Substitutions in a nanobody against a bulb-type lectin domain-containing protein

The target was a bulb-type lectin domain-containing protein: MFSKLILLLTCVNFIWTFSNKLEPDSCLNRGQSIQSFNGCFQLIMQDDGNLVIYRLSKKEAIWASATDRTCSNRACMQGDGNFVVYDCQNKATWASGTNDHEGSSIYMQNDGNLVIYAWPSGRAIWASNTQTWC

The starting nanobody, numbered sequentially along its chain, was: QVQLQESGGGLVQPGSSLRLSCAASGFNFDFYVMAWVRQAPGKGPEWVSSIHPENGDAWYATSVKGRFSISRDNPSKTLYLQMNSLRPEDSAVYYCARDDPNRLGDEFDYRGQGTQVTVSS

The complexes described here were computed, so every structure and binding outcome is a prediction rather than a measurement.

The p.His52Phe variant was predicted to bind the target far less tightly than the starting nanobody, which served as the working design. Binder His52, in CDR2, had rested against target Tyr107 and Tyr117 and hydrogen-bonded to target Gln109. With phenylalanine there, no reliable binding mode emerged. Phenylalanine keeps a flat ring but lacks the imidazole nitrogens, which suggested that the polar contact mattered.

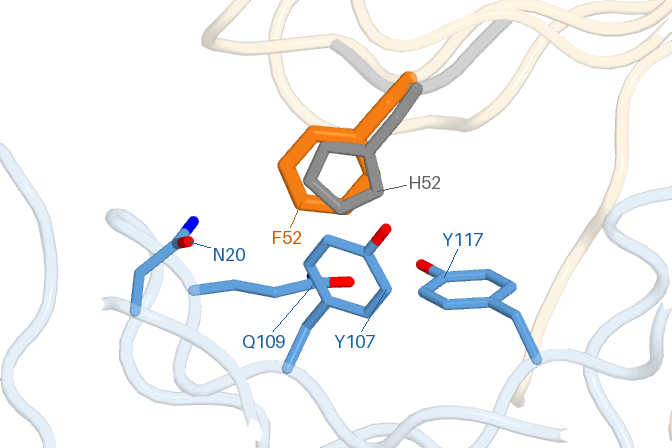
The p.His52Phe substitution, with the old side chain in gray, the new one in orange, and target Asn20, Tyr107, Gln109 and Tyr117 in blue. Here and below, any dashes link polar atoms that lie close in one sampled model; some don't hold up in repeat predictions, and the text doesn't count them.

For p.Asp57Val, the computed outcome against the working design was a large loss. Binder Asp57, also in CDR2, had formed a salt bridge with target Lys21 and a hydrogen bond with target Tyr107. Valine can supply neither, which may be why the variant could not be placed on the target with confidence.

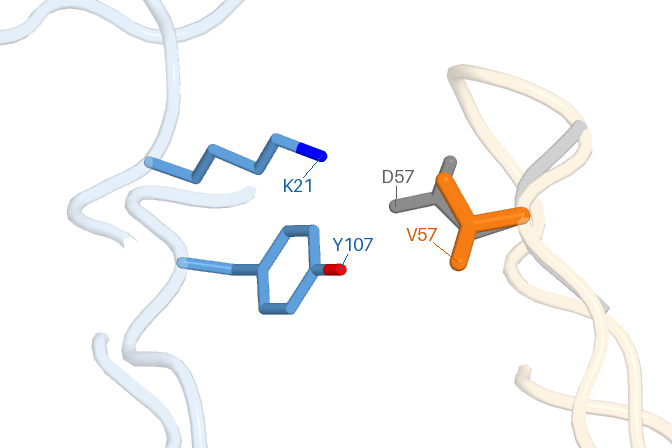
The p.Asp57Val substitution beside target Lys21 and Tyr107.

The p.His52Ser variant was expected to bind much less avidly than the working design, and its position on the target was uncertain. Serine can hydrogen-bond, but it is probably too short to reach target Gln109 as histidine had, and it has no ring to lay against the target tyrosines. Polarity alone was apparently not enough.

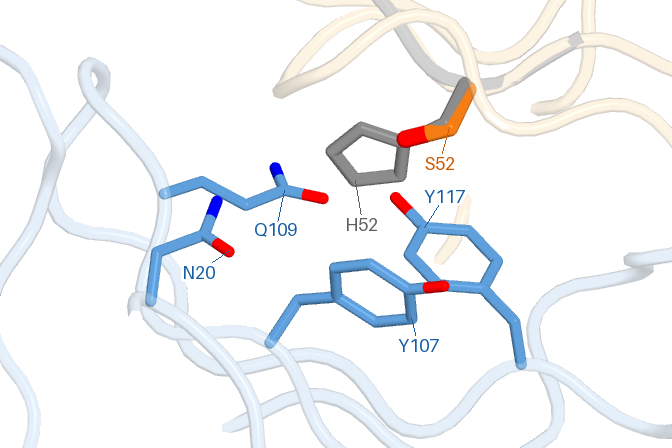
The p.His52Ser variant laid onto the earlier design's pose, with target Asn20, Tyr107, Gln109 and Tyr117.

The p.Tyr32Phe + p.His52Phe + p.Asp57Glu + p.Leu104Gly variant was modelled as binding far less tightly than the working design, without a dependable pose. Binder Tyr32, in CDR1, had only grazed target Gln131, while Leu104, in CDR3, had lain against target Ala124 and Ile125. Glycine removed that hydrophobic side chain, and glutamate lengthened the acid that had paired with target Lys21. Since p.His52Phe had been very damaging alone, the other substitutions could not be judged.

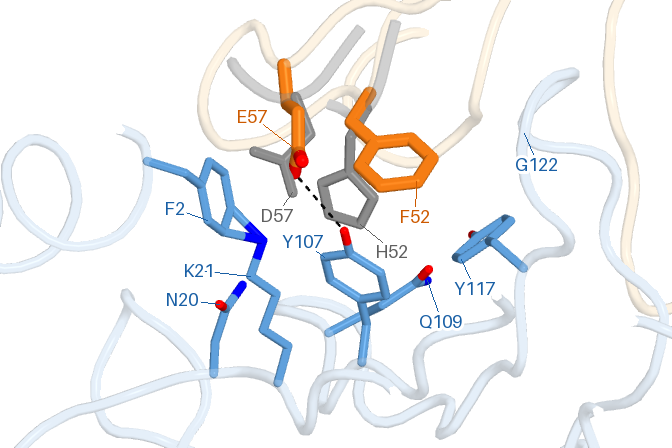
The p.His52Phe + p.Asp57Glu substitutions among target residues including Lys21, Tyr107, Gln109 and Tyr117.

For p.Phe31His + p.Asn55Asp + p.Asn102Ser + p.Phe108Tyr, the predicted outcome relative to the working design was a gain. In CDR1, His31 kept the phenylalanine's contact with target Asp111 but not those with Gln131 and Trp133. In CDR2, Asp55 stayed against target Phe37 but lost the asparagine's hydrogen bond to target Asn20. In CDR3, Ser102 brushed only target Asn129, where asparagine had also brushed Gln131, and Tyr108 held on to target Arg123 while leaving Ser121.

Elsewhere, binder Leu104 picked up target Trp126. Binder Glu54 lost its hydrogen bond to target Asn20, binder Pro101 its packing with target Ala124, and binder Gly105 its backbone hydrogen bond to target Arg123. These changes, mostly losses, did not explain the improvement, and no single substitution could be credited. The variant became the working design.

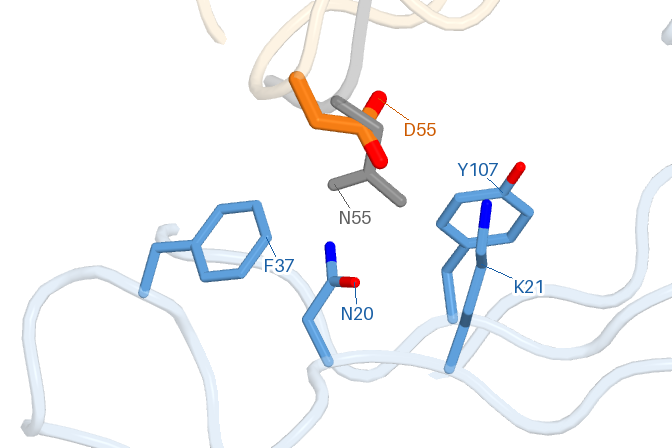
The p.Asn55Asp substitution with target Asn20, Lys21, Phe37 and Tyr107.

On this new background, p.His52Phe was expected to bind much less avidly than the working design. This time the complex could be interpreted: binder Phe52 sat against target Tyr107, Gln109 and Tyr117, but the hydrogen bond to Gln109 was gone. A new hydrogen bond from binder framework Trp47 to the backbone of target Ser121 did not compensate, nor did the return of binder Pro101 to target Ala124. With the ring packing preserved, the missing bond to Gln109 was the likeliest cause.

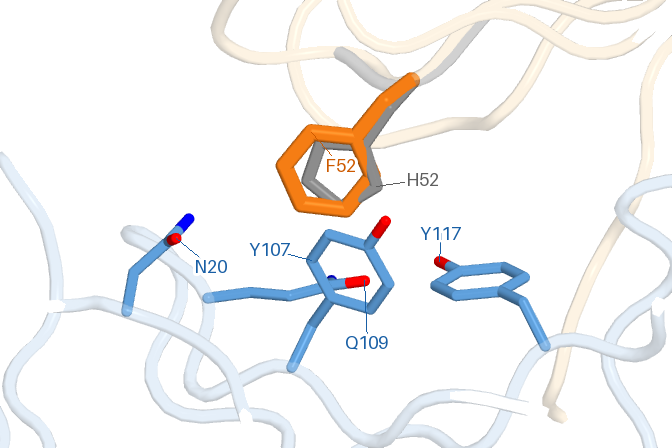
The p.His52Phe substitution amid target Asn20, Tyr107, Gln109 and Tyr117.

The p.His52Tyr variant was predicted to bind far less tightly than the working design, and it yielded no trustworthy complex. Tyrosine offers both a ring and a polar group, but its hydroxyl lies well beyond the histidine nitrogens. The site formed by target Tyr107, Gln109 and Tyr117 seemed to need a compact ring that could itself hydrogen-bond.

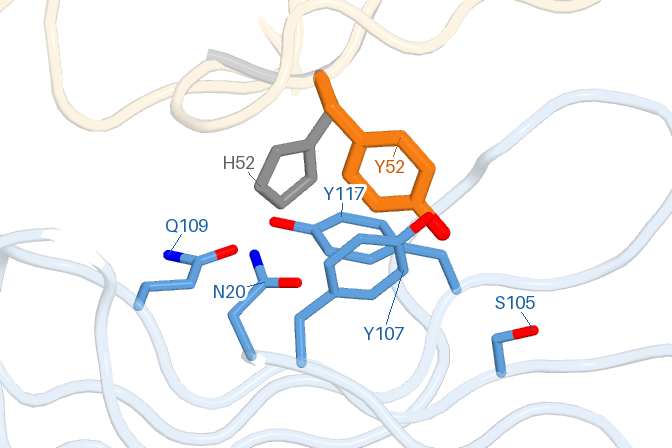
The p.His52Tyr variant superposed on the earlier design's pose, near target Asn20, Ser105, Tyr107, Gln109 and Tyr117.

With the working design as the reference, the computed outcome for p.Asp55Gly was a gain. Binder Asp55 had leaned on target Phe37, whereas glycine made no lasting contact, and neighbouring Glu54 stopped packing against target Gln109. The contacts therefore offered no explanation. Glycine may have eased the CDR2 turn, or spared it a carboxylate close to binder Glu54 and Asp57. The substitution was carried forward.

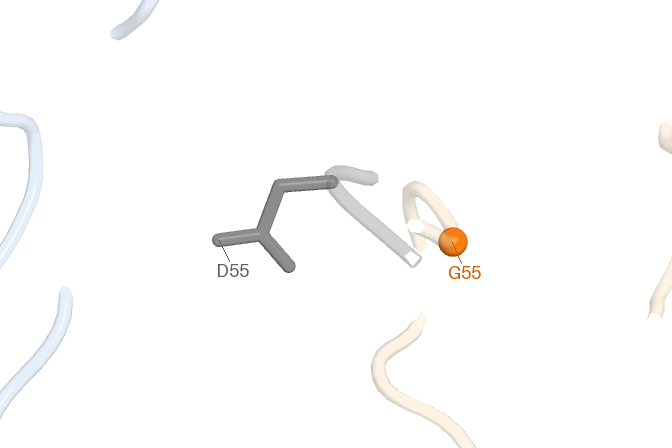
The p.Asp55Gly substitution, with the old binder laid onto the new pose and no target residue near enough to draw.

The p.Glu54Asp variant was expected to bind about as well as the working design. At this CDR2 position, both acids lay against target Asn110 and hydrogen-bonded to its backbone, so the extra methylene of glutamate appeared unimportant. The working design kept Glu54.

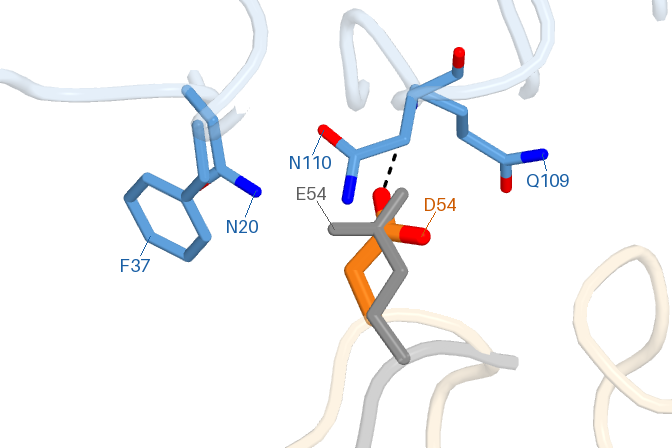
The p.Glu54Asp substitution with target Asn20, Phe37, Gln109 and Asn110.

The p.Trp59Asn variant was modelled as binding far less tightly than the working design. Binder Trp59, in CDR2, had spread its indole across target Tyr117 and the loop residues Pro120, Ser121 and Gly122. The asparagine variant found no convincing placement, presumably because a small amide could not cover so broad a surface.

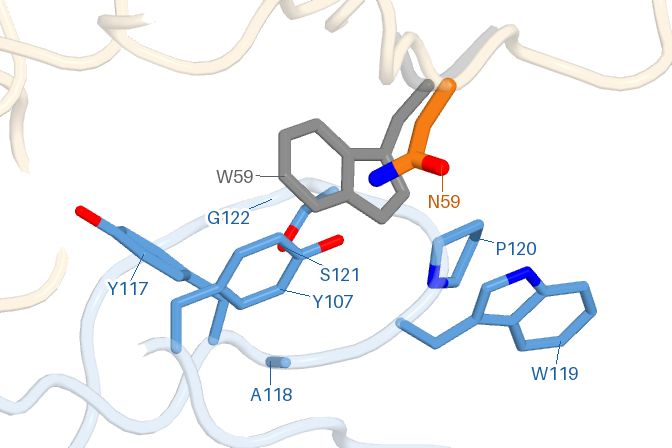
The p.Trp59Asn substitution beside target Tyr107 and the stretch from Tyr117 to Gly122.

For p.Val33Ser, the predicted outcome against the working design was a gain. Binder Val33, in CDR1, had packed against target Tyr117. Serine only skimmed that tyrosine and target Gly122, while binder Pro53, in CDR2, now settled against Tyr117. Removing the branched side chain may have let the proline ring approach the aromatic surface. Ser33 joined the working design.

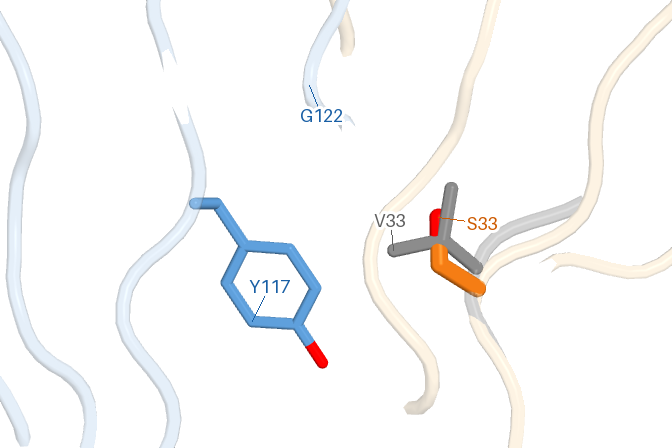
The p.Val33Ser substitution next to target Tyr117 and Gly122.

The p.Trp59Leu variant was expected to bind much less avidly than the working design, and no well-defined complex was obtained. Leucine is hydrophobic, yet like asparagine it could not stand in for tryptophan. The patch from target Tyr117 to Gly122 probably needed the breadth and flatness of the indole.

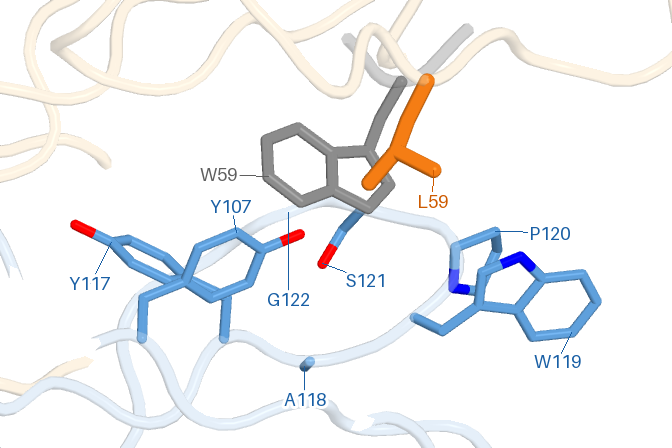
The p.Trp59Leu substitution with target Tyr107 and residues Tyr117 through Gly122.

The p.His31Lys + p.Trp59Leu + p.Ser102Leu + p.Leu104His variant was predicted to bind far less tightly than the working design. Binder His31 had contacted target Asp111, Ser102 had just reached target Asn129, and Leu104 had covered the hydrophobic run of target Ala124, Ile125 and Trp126. The new side chains could not be located reliably at the interface. Losing Trp59 was enough to account for the result, leaving the other effects unknown.

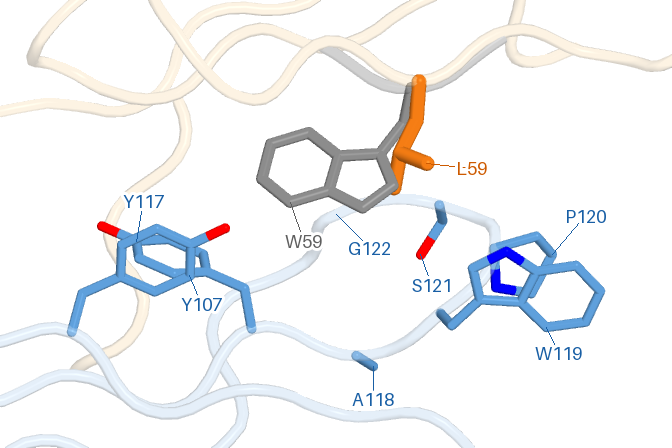
The p.Trp59Leu substitution, with the variant laid onto the earlier design's pose, near target Tyr107 and Tyr117 through Gly122.

For p.Pro53Leu + p.Asp57Ser + p.Asp106Ser + p.Tyr108Ala, the computed outcome relative to the working design was a large loss, with no secure binding mode. Binder Pro53 had rested on target Tyr117, and Asp57 had engaged target Lys21 and Tyr107. In CDR3, Asp106 had made a backbone hydrogen bond to target Arg123, against which Tyr108 also packed. Losing the Asp57 charge was a plausible cause, given the valine result, but losing either ring could have contributed.

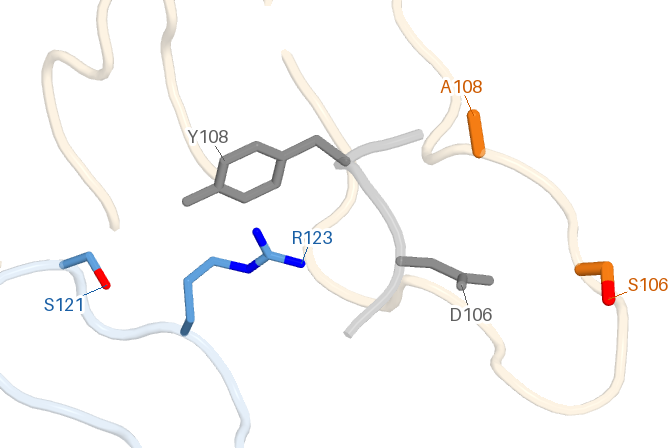
The p.Asp106Ser + p.Tyr108Ala substitutions, with the variant superposed on the earlier design's pose, beside target Ser121 and Arg123.

The p.Ser33Gly + p.Ser50Tyr + p.Pro53Ser + p.Ser102Pro variant was expected to bind much less avidly than the working design, and its placement was unresolved. Binder Ser50, in CDR2, had hydrogen-bonded to the backbone of target Ser121, where a tyrosine might well be too bulky. The variant also gave up the proline on target Tyr117 and altered backbone freedom at binder positions 33 and 102, both only lightly in contact before. These effects could not be separated.

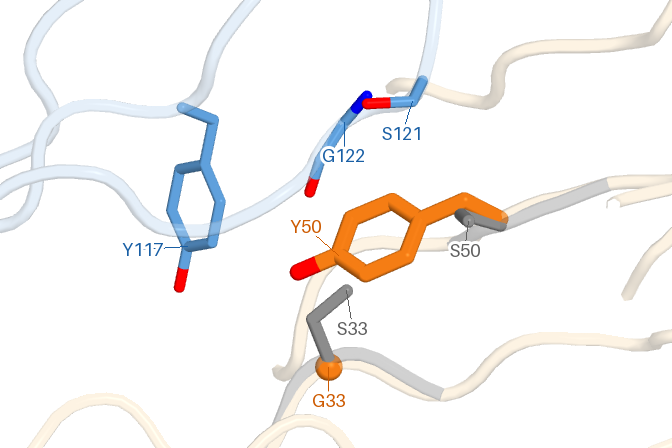
The p.Ser33Gly + p.Ser50Tyr substitutions, with the variant laid onto the earlier design's pose, near target Tyr117, Ser121 and Gly122.

The p.Pro53Thr + p.Asp99Trp + p.Ser102His + p.Leu104Ile variant was modelled as binding far less tightly than the working design. Binder Asp99, in CDR3, had formed a salt bridge with target Arg123 and a hydrogen bond to the backbone of target Ala124, whereas tryptophan kept only the packing against the arginine. Binder Thr53 merely grazed target Gln109 and Tyr117, and Ile104 kept target Ile125 and Trp126 but lost Ala124. Binder His102 gained packing and a hydrogen bond with target Asn129.

Around target Arg123, binder Gly105 gained a backbone hydrogen bond, Asp106 traded its own for a salt bridge, and Tyr108 lost its packing. The new contacts evidently did not offset the losses. The missing Asp99 carboxylate was a reasonable suspect, although no variant isolated it.

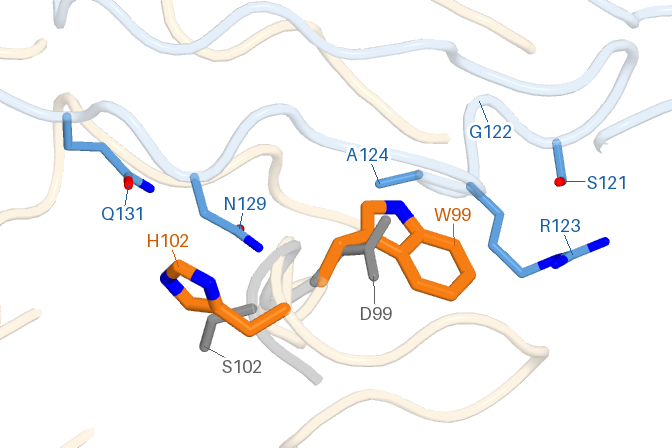
The p.Asp99Trp + p.Ser102His substitutions with target Ser121 through Ala124, Asn129 and Gln131.

The best design overall carried p.Phe31His + p.Val33Ser + p.Asn55Gly + p.Asn102Ser + p.Phe108Tyr. It had a confidently modelled interface and was predicted to bind far better than the starting nanobody. Its sequence was: QVQLQESGGGLVQPGSSLRLSCAASGFNFDHYSMAWVRQAPGKGPEWVSSIHPEGGDAWYATSVKGRFSISRDNPSKTLYLQMNSLRPEDSAVYYCARDDPSRLGDEYDYRGQGTQVTVSS

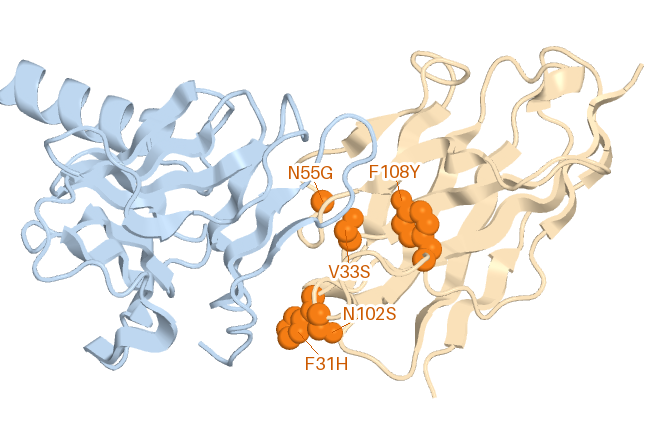
The whole final complex, with the target in pale blue, the binder in pale orange, and side chains that differ from the start as orange spheres.

The predictions favored a binder anchored by CDR2: histidine at 52 to pack against target Tyr107 and Tyr117 while bonding to Gln109, aspartate at 57 for target Lys21 and Tyr107, and tryptophan at 59 across target Tyr117 and the adjoining loop. Less directly, they supported a small hydroxyl side chain at binder position 50, proline at 53, an acid at 99 and an aromatic ring at 108 around target Arg123, and leucine at 104 over target Ala124 to Trp126. They preferred serine to valine at binder position 33 and glycine to aspartate at 55, even at the cost of direct contacts, and accepted either acid at 54. They argued against a larger ring or a small polar residue at 52, against removing the charge at 57, and against shrinking the side chain at 59.